# Shaping an antibody against a fungal inhibitor I9 domain

The target is an inhibitor I9 domain-containing protein from Pezizomycotina, possibly just one domain of it.

Target sequence: MVQSLIFTLKPDCSDEEVQKFKDSIKNAGGKITNEYTLIKGFSCELPDEHIETFSSRPYVQDVEKDQEVRTQ

The site centres on the helical stretch from Asp48 to Ser56 and the loop at Arg57 and Pro58. A second helix, bearing Ser24, Asn27 and Ala28, borders it, as do Met1 and the strand residues Gln3, Leu5, Val63 and Lys65.

Starting antibody Fv: VH: EVQLQESGTELVKPGASVKISCKASGYTSTFSYFHWVKQRPEQGLEWIGYINLESGYAKYNEKFKVKATLTADQSSSTAYMQLNSLTSEDSAVYFCKRAGLRIEEGLYWGQGTTLTVSS VL: DIELTQSPSSLSASLGGKVTITCKASQDIFEALGWYQHKPGKGPRLLIHYADILVPGIPSRFRGSGSGRDYSFSISNLEGGDIATYYCLQIFSTHTFGGGTKLEIK

Predicted structure:
């Protein structure tokens, strides 16, 4: 099962470090869905079991659930 | 803060089943994953599986796919693990661990449930 | 399945000394490896995550390093409270504990 997430990386993170982080997401079976130009950040789809791993990486400033409408 | 309370120590007969609970409180994240770990002195630590509290999706270590069944009740923030067809090899301490979106949410463990399978 | 080969299986060392434990993965795990301390009667305690990041509140005499398949963990200035069994854990694909290292201090 996958979750849609928004990652914001630390401002001092290098472009090389940002690319390595994105590559790690792809290696884990994730998918980059959107990239932001004004901040070092992107949205992605990530398998549930990998969320803790990527949230705890040193370059991550913040992680948020990409908003979804839930009907009930 | 985050607290995890496991159900009490169990003494059971071979062939029976047992259901262990792990109730979490004090967290605010909408992500909540419960991991189960088996601890035996000679075998070390073994990961059993996890369950997503919200969706009920569970994933298992292949070794435990038949032995264990993971379930969850989102409304009570409680994860359950049922162990079937108990043998002496199932005698162990079973720990639950909550994981969420951030690492600090993954630092909390239950106190452990000691299961003794004896005739 | 990803296998972790943890070495050595047991250690004996002196107070104030240093020990090193290694963990080798059967494939690249992209630093998705943690180090746990386990004492009887207590839940496992995470010391290091993502190969080399110290968990808040853990003393800096605990250190981790490594990448790819090869990871190391060290404890400097050994104290009596460090008597425990130590495990590496990969979380890249499902979860796999290493076989553990029992540390005794003379």
């Amino acid at each position: 099962m996958v979750q849609s997430l928004i990652f914001t990386l630390k401002p001092d993170c290098s472009d090389e470090e940002v690319q390595k982080f994105k590559d790690s997401i792809k290696n884990a079976g994730g998918k980059i869905t959107n990239e932001y130009t004004l901040i070092k950040g992107f949205s992605c789809e990530l398998p549930d079991e990998h969320i803790e791993t990527f949230s705890s990486r040193p370059y991550v400033q913040d992680v948020e659930k990409d908003q979804e409408v839930r009907t009930q | 803060e985050v607290q995890l309370q496991e159900s009490g120590t169990e003494l059971v007969k071979p062939g029976a089943s047992v259901k262990i609970s792990c109730k979490a409180s004090g967290y605010t994240s909408t992500f909540s994953y419960f991991h189960w770990v088996k601890q035996r002195p000679e075998q070390g630590l073994e990961w059993i599986g996890y369950i997503n509290l919200e969706s009920g999706y569970a994933k298992y270590n292949e070794k435990f796919k038949v032995k264990a069944t993971l379930t969850a009740d989102q409304s009570s923030s409680t994860a359950y693990m049922q162990l079937n067809s108990l043998t002496s090899e199932d005698s162990a301490v079973y720990f639950c661990k909550r994981a969420g979106l951030r690492i600090e949410e993954g630092l909390y463990w239950g106190q452990g449930t000691t299961l003794t399978v004896s005739s | 399945d990803i296998e972790l080969t943890q070495s050595p299986s047991s250690l004996s060392a002196s107070l104030g000394g240093k020990v090193t434990i290694t963990c080798k993965a059967s494939q690249d795990i992209f630093e998705a490896l943690g180090w746990y301390q386990h004492k009887p009667g207590k839940g496992p305690r995470l010391l290091i995550h993502y190969a080399d990041i110290l968990v808040p509140g853990i003393p800096s005499r605990f250190r981790g390093s490594g990448s790819g398949r090869d990871y190391s963990f060290s404890i400097s200035n050994l104290e009596g409270g460090d008597i425990a069994t130590y495990y590496c854990l990969q979380i890249f694909s499902t979860h796999t504990f290493g076989g553990g290292t029992k540390l005794e201090i003379k």

Every structure and binding effect here is a computer prediction, not a measurement. Numbering is sequential along each chain. Binder residues carry VH or VL; all others are the target's. Each mutant is compared with the parent, the best design so far.

## VH G100A

Q: VH Gly100, in CDR-H3, grazes Ile51 and Glu52. Assess whether G100A damages binding.

A: It does; predicted binding suffers. The alanine only brushes Ser55. Contacts form elsewhere, but VH Phe31 loses Ile51, so the added methyl may shift the fit.

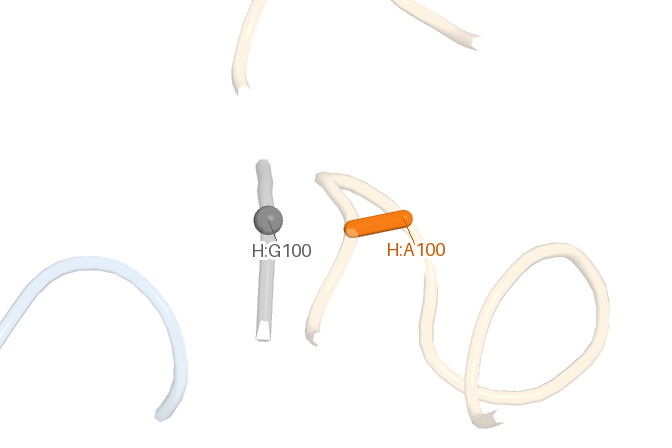
VH G100A, with no target residue near enough to draw; close-ups show old side chains gray, new ones orange and target residues blue. Throughout, dashed lines are the polar contacts of just the one model drawn; the discussion ignores those that don't recur across predictions.

## VL I53L

Q: VL Ile53, in CDR-L2, lightly touches Arg57 and Pro58. Explain what I53L does to binding.

A: It leaves predicted binding about unchanged. Leucine packs against Pro58, while VL His49 loses Ser56. The similarly sized hydrocarbon probably serves equally well. The parent stays.

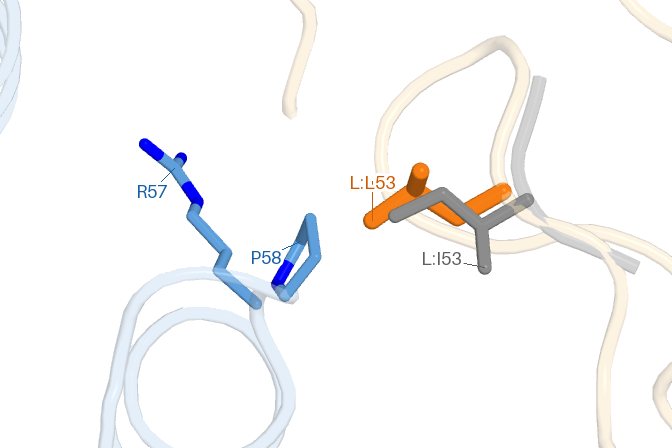
VL I53L near Arg57 and Pro58, with the old binder overlaid on the new pose.

## VH Y33S

Q: VH Tyr33, in CDR-H1, rests against Asp48 and Ile51. How would Y33S change the interaction?

A: It likely wouldn't change the modelled strength. Serine makes no lasting contact, and packing on Lys65 and Glu49 is lost elsewhere, so the ring seems dispensable. The parent stays.

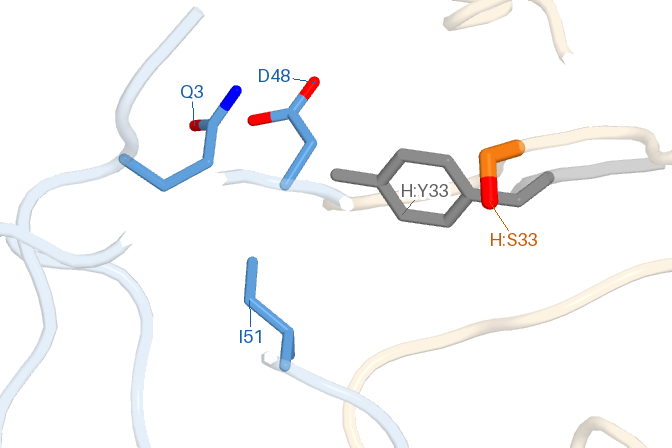
VH Y33S with Gln3, Asp48 and Ile51.

## VH F31H/S55Y

Q: VH Phe31, in CDR-H1, lies against Gln3, Leu5, Ile51 and Lys65; VH Ser55, in CDR-H2, meets Met1. Summarise the binding consequence of F31H/S55Y.

A: Reduced predicted binding. Histidine keeps only Lys65, while tyrosine covers Met1 and Gln3. A polar ring may suit Leu5 and Ile51 poorly, though either substitution could be responsible.

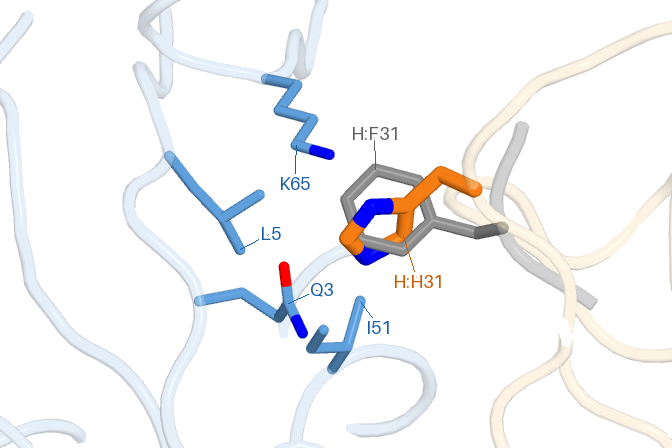
VH F31H with Gln3, Leu5, Ile51 and Lys65.

## VL I53A

Q: VL Ile53 sits at the edge of Arg57 and Pro58. Would the I53A mutant bind better or worse than the parent?

A: Worse; predicted binding drops. No reliable pose emerges, so contacts cannot explain it. Alanine may be too short to cover this loop.

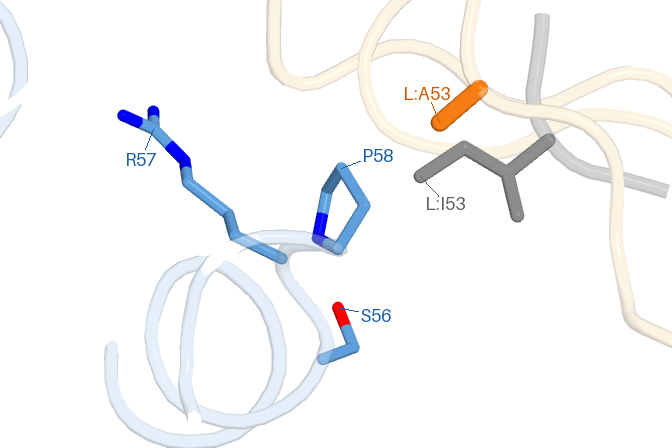
VL I53A with Ser56, Arg57 and Pro58.

## VL F92I

Q: VL Phe92, in CDR-L3, makes a backbone hydrogen bond with His50. Does F92I give better affinity than the parent has?

A: No, poorer predicted affinity. The bond survives and VH Arg102 gains a salt bridge to Asp62, so the contacts leave the decline unexplained.

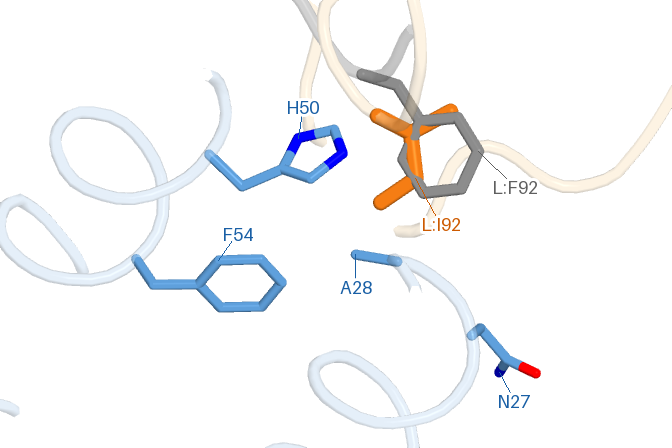
VL F92I with Asn27, Ala28, His50 and Phe54.

## VL A32F/F92L

Q: VL Ala32, in CDR-L1, grazes Thr53, and VL Phe92 has its backbone bond with His50. Assess whether A32F/F92L damages binding.

A: It doesn't; predicted binding improves, and this mutant becomes the parent. VL Phe32 packs against Ala28, His50 and Phe54, while VL Leu92 loses the bond and only skims Asn27, Ala28 and His50. The new ring plausibly fills a partly hydrophobic space between the helices, but neither substitution is tested alone.

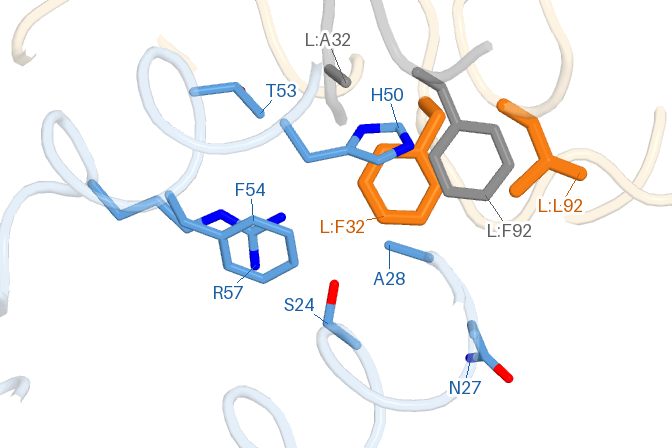
VL A32F/F92L with Ser24, Asn27, Ala28, His50, Thr53, Phe54 and Arg57.

## VL F30D

Q: VL Phe30, in CDR-L1, leans on Asn27. Explain what F30D does to binding.

A: It leaves predicted binding much the same. Aspartate hydrogen-bonds to Asn27, and gains elsewhere include a salt bridge from VL Glu31 to Lys20. Polar contacts apparently replace packing without net benefit. The parent stays.

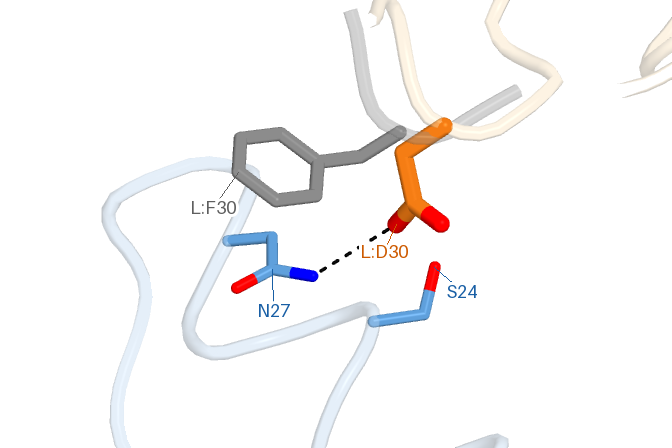
VL F30D with Ser24 and Asn27.

## VH Y57D

Q: VH Tyr57, in CDR-H2, packs against Met1. How would Y57D change the interaction?

A: It is predicted to strengthen it, giving a new parent. Aspartate still meets Met1, where VH Tyr50 replaces VH Ser55 as a contact. VL Ile91 gains a backbone hydrogen bond with His50, while VH Asn52 loses its bond to Asp48. The acid might suit the target's positive amino terminus, though no salt bridge appears.

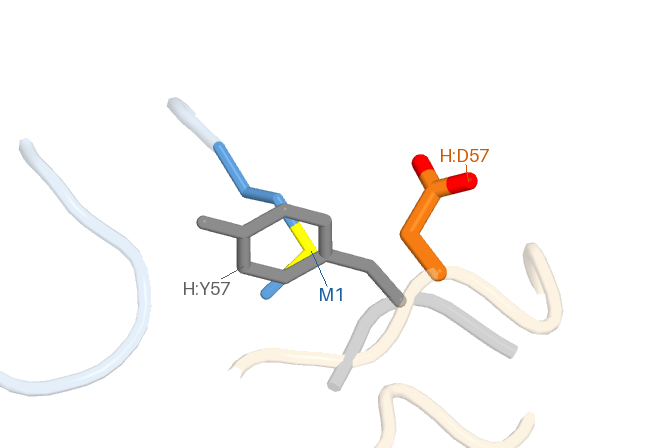
VH Y57D with Met1.

## VH G106R with VL I53W

Q: VH Gly106, in CDR-H3, barely reaches Glu52, and VL Ile53 now packs against Arg57. Summarise the binding consequence of VH G106R/VL I53W.

A: Greatly reduced predicted binding. Arginine forms a salt bridge and hydrogen bond with Glu52, and tryptophan lies on Pro58 and Tyr59. However, VH contacts with Met1, Leu5 and Ser55 disappear. Either bulky residue may displace the binder.

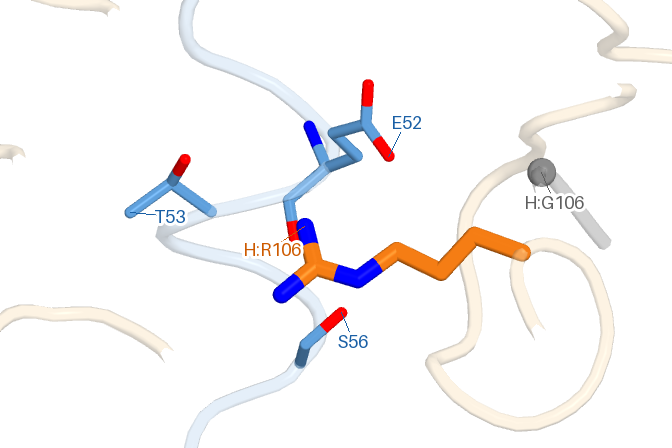
VH G106R with Glu52, Thr53 and Ser56.

## VH R102L/G106D

Q: In CDR-H3, VH Arg102 hydrogen-bonds to the Ser55 backbone and VH Gly106 grazes Glu52. Would R102L/G106D bind better or worse than the parent?

A: Far worse; predicted binding drops sharply, and the pose is uncertain. Leucine lacks arginine's hydrogen-bonding side chain, and aspartate could crowd or repel Glu52, but their effects cannot be separated.

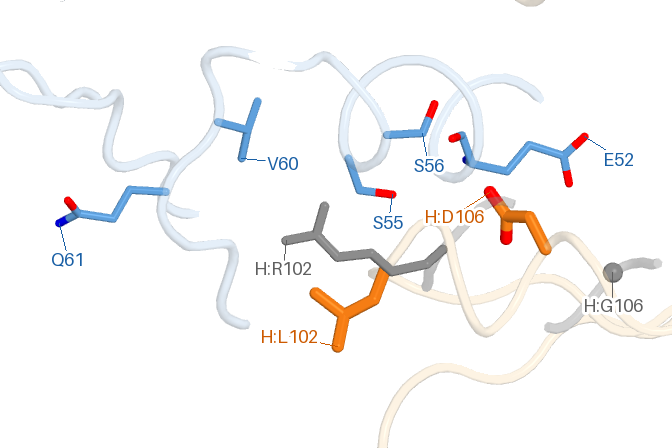
VH R102L/G106D with Glu52, Ser55, Ser56, Val60 and Gln61.

## VH Y33L

Q: VH Tyr33 now hydrogen-bonds to Gln3 besides packing against Asp48 and Ile51. Does Y33L give better affinity than the parent has?

A: Yes, better predicted affinity, so it becomes the parent. Leucine keeps only Asp48, and VH Asn52 regains its bond to that residue. VH Phe31 trades Leu5 and Lys65 for Gln3 and Asp48, while VH Tyr50 leaves Met1. Leucine may let its neighbours settle while retaining packing that serine could not supply.

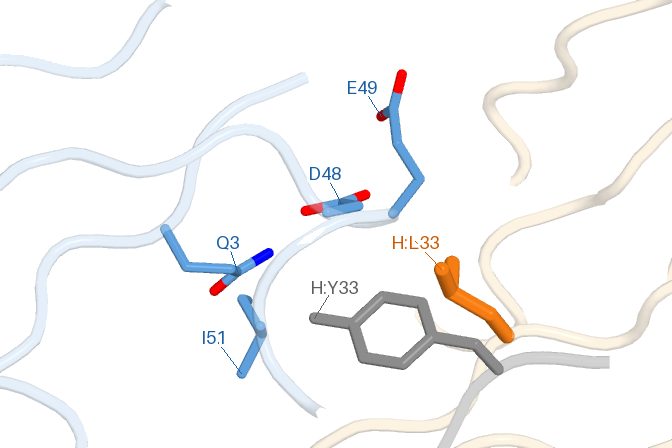
VH Y33L with Gln3, Asp48, Glu49 and Ile51.

## VL I53T

Q: VL Ile53 now packs against both Arg57 and Pro58. Assess whether I53T damages binding.

A: It does; predicted binding suffers. Threonine only brushes Arg57, VL His49 loses Thr53, and VL Phe32 loses Asn27. Together with the alanine and leucine results, this suggests the loop needs a medium-sized hydrophobic partner.

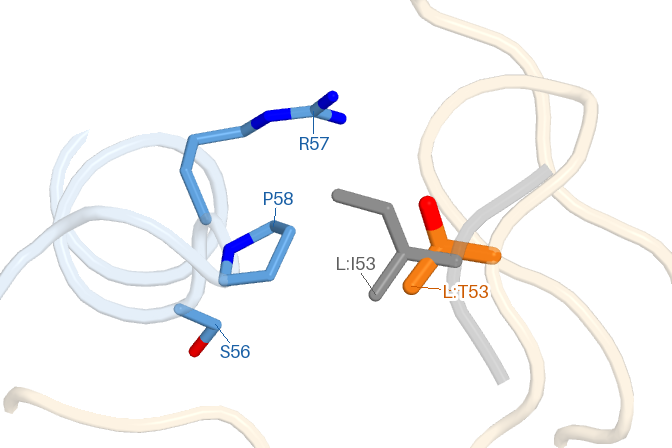
VL I53T with Ser56, Arg57 and Pro58.

## VL H95R

Q: VL His95, in CDR-L3, rests on Glu49. Explain what H95R does to binding.

A: It leaves predicted binding essentially unchanged. Arginine hydrogen-bonds to the Glu49 backbone without forming a salt bridge, perhaps why its charge brings no benefit. The parent stays.

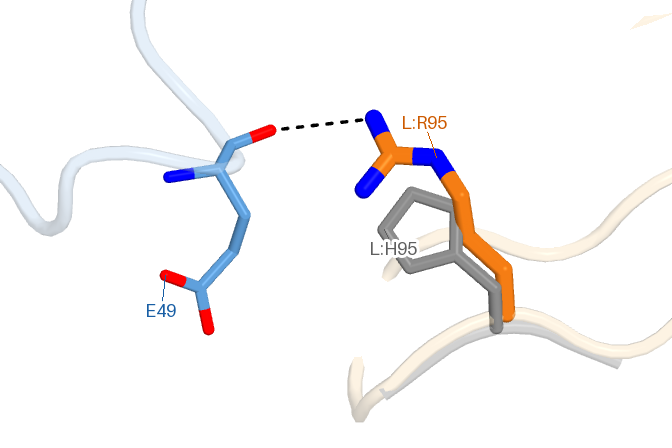
VL H95R with Glu49.

## VH G106M

Q: VH Gly106 just touches Glu52. How would G106M change the interaction?

A: It is predicted to weaken it greatly. Methionine packs against Glu52, but VL Phe32 loses His50, and hydrogen bonds from VL His49 to Thr53 and VL Tyr50 to Ser24 break. Every mutant replacing this glycine fares far worse, suggesting that its small size or backbone freedom matters.

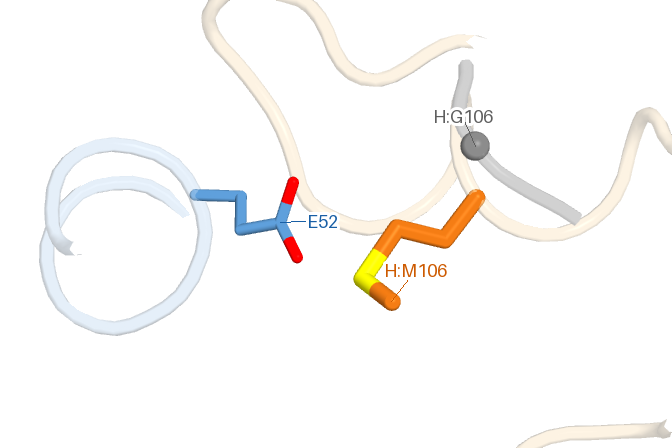
VH G106M with Glu52.

## The resulting design

The best design combines VL A32F/F92L with VH Y33L/Y57D. It has a confidently modelled interface and is predicted to bind far better than the starting antibody.

Final sequence: VH: EVQLQESGTELVKPGASVKISCKASGYTSTFSLFHWVKQRPEQGLEWIGYINLESGDAKYNEKFKVKATLTADQSSSTAYMQLNSLTSEDSAVYFCKRAGLRIEEGLYWGQGTTLTVSS VL: DIELTQSPSSLSASLGGKVTITCKASQDIFEFLGWYQHKPGKGPRLLIHYADILVPGIPSRFRGSGSGRDYSFSISNLEGGDIATYYCLQILSTHTFGGGTKLEIK

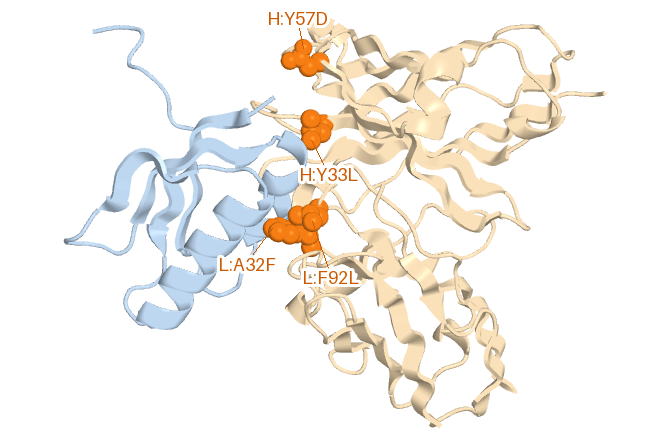
The final complex, with the target pale blue, the binder pale orange and side chains that differ from the start as orange spheres.

## What this target wants

The predictions favor hydrophobic side chains of the right size: an aromatic at VL 32, alongside VL Leu92, facing Ala28, His50 and Phe54; VH Phe31 against Ile51; VH Leu33 beside Asp48; and isoleucine or leucine at VL 53 by Pro58. Near Met1, they prefer aspartate to tyrosine at VH 57.

Polar contacts complete the modelled interface, though these positions go unvaried. VH Lys59 and VH Lys97 form salt bridges with Glu49 and Glu52. VH Asn52 hydrogen-bonds to Asp48, VH Tyr50 to Glu49, VL His49 to Thr53, and VL Tyr50 to Ser24 and Arg57. VH Leu101 and VH Ile103 add backbone bonds with Ser55 and Ser56.

The predictions disfavor replacing VH Gly100 or, especially, VH Gly106, shrinking VL Ile53, and placing isoleucine alone at VL 92. A new contact appears to help only when the surrounding fit holds.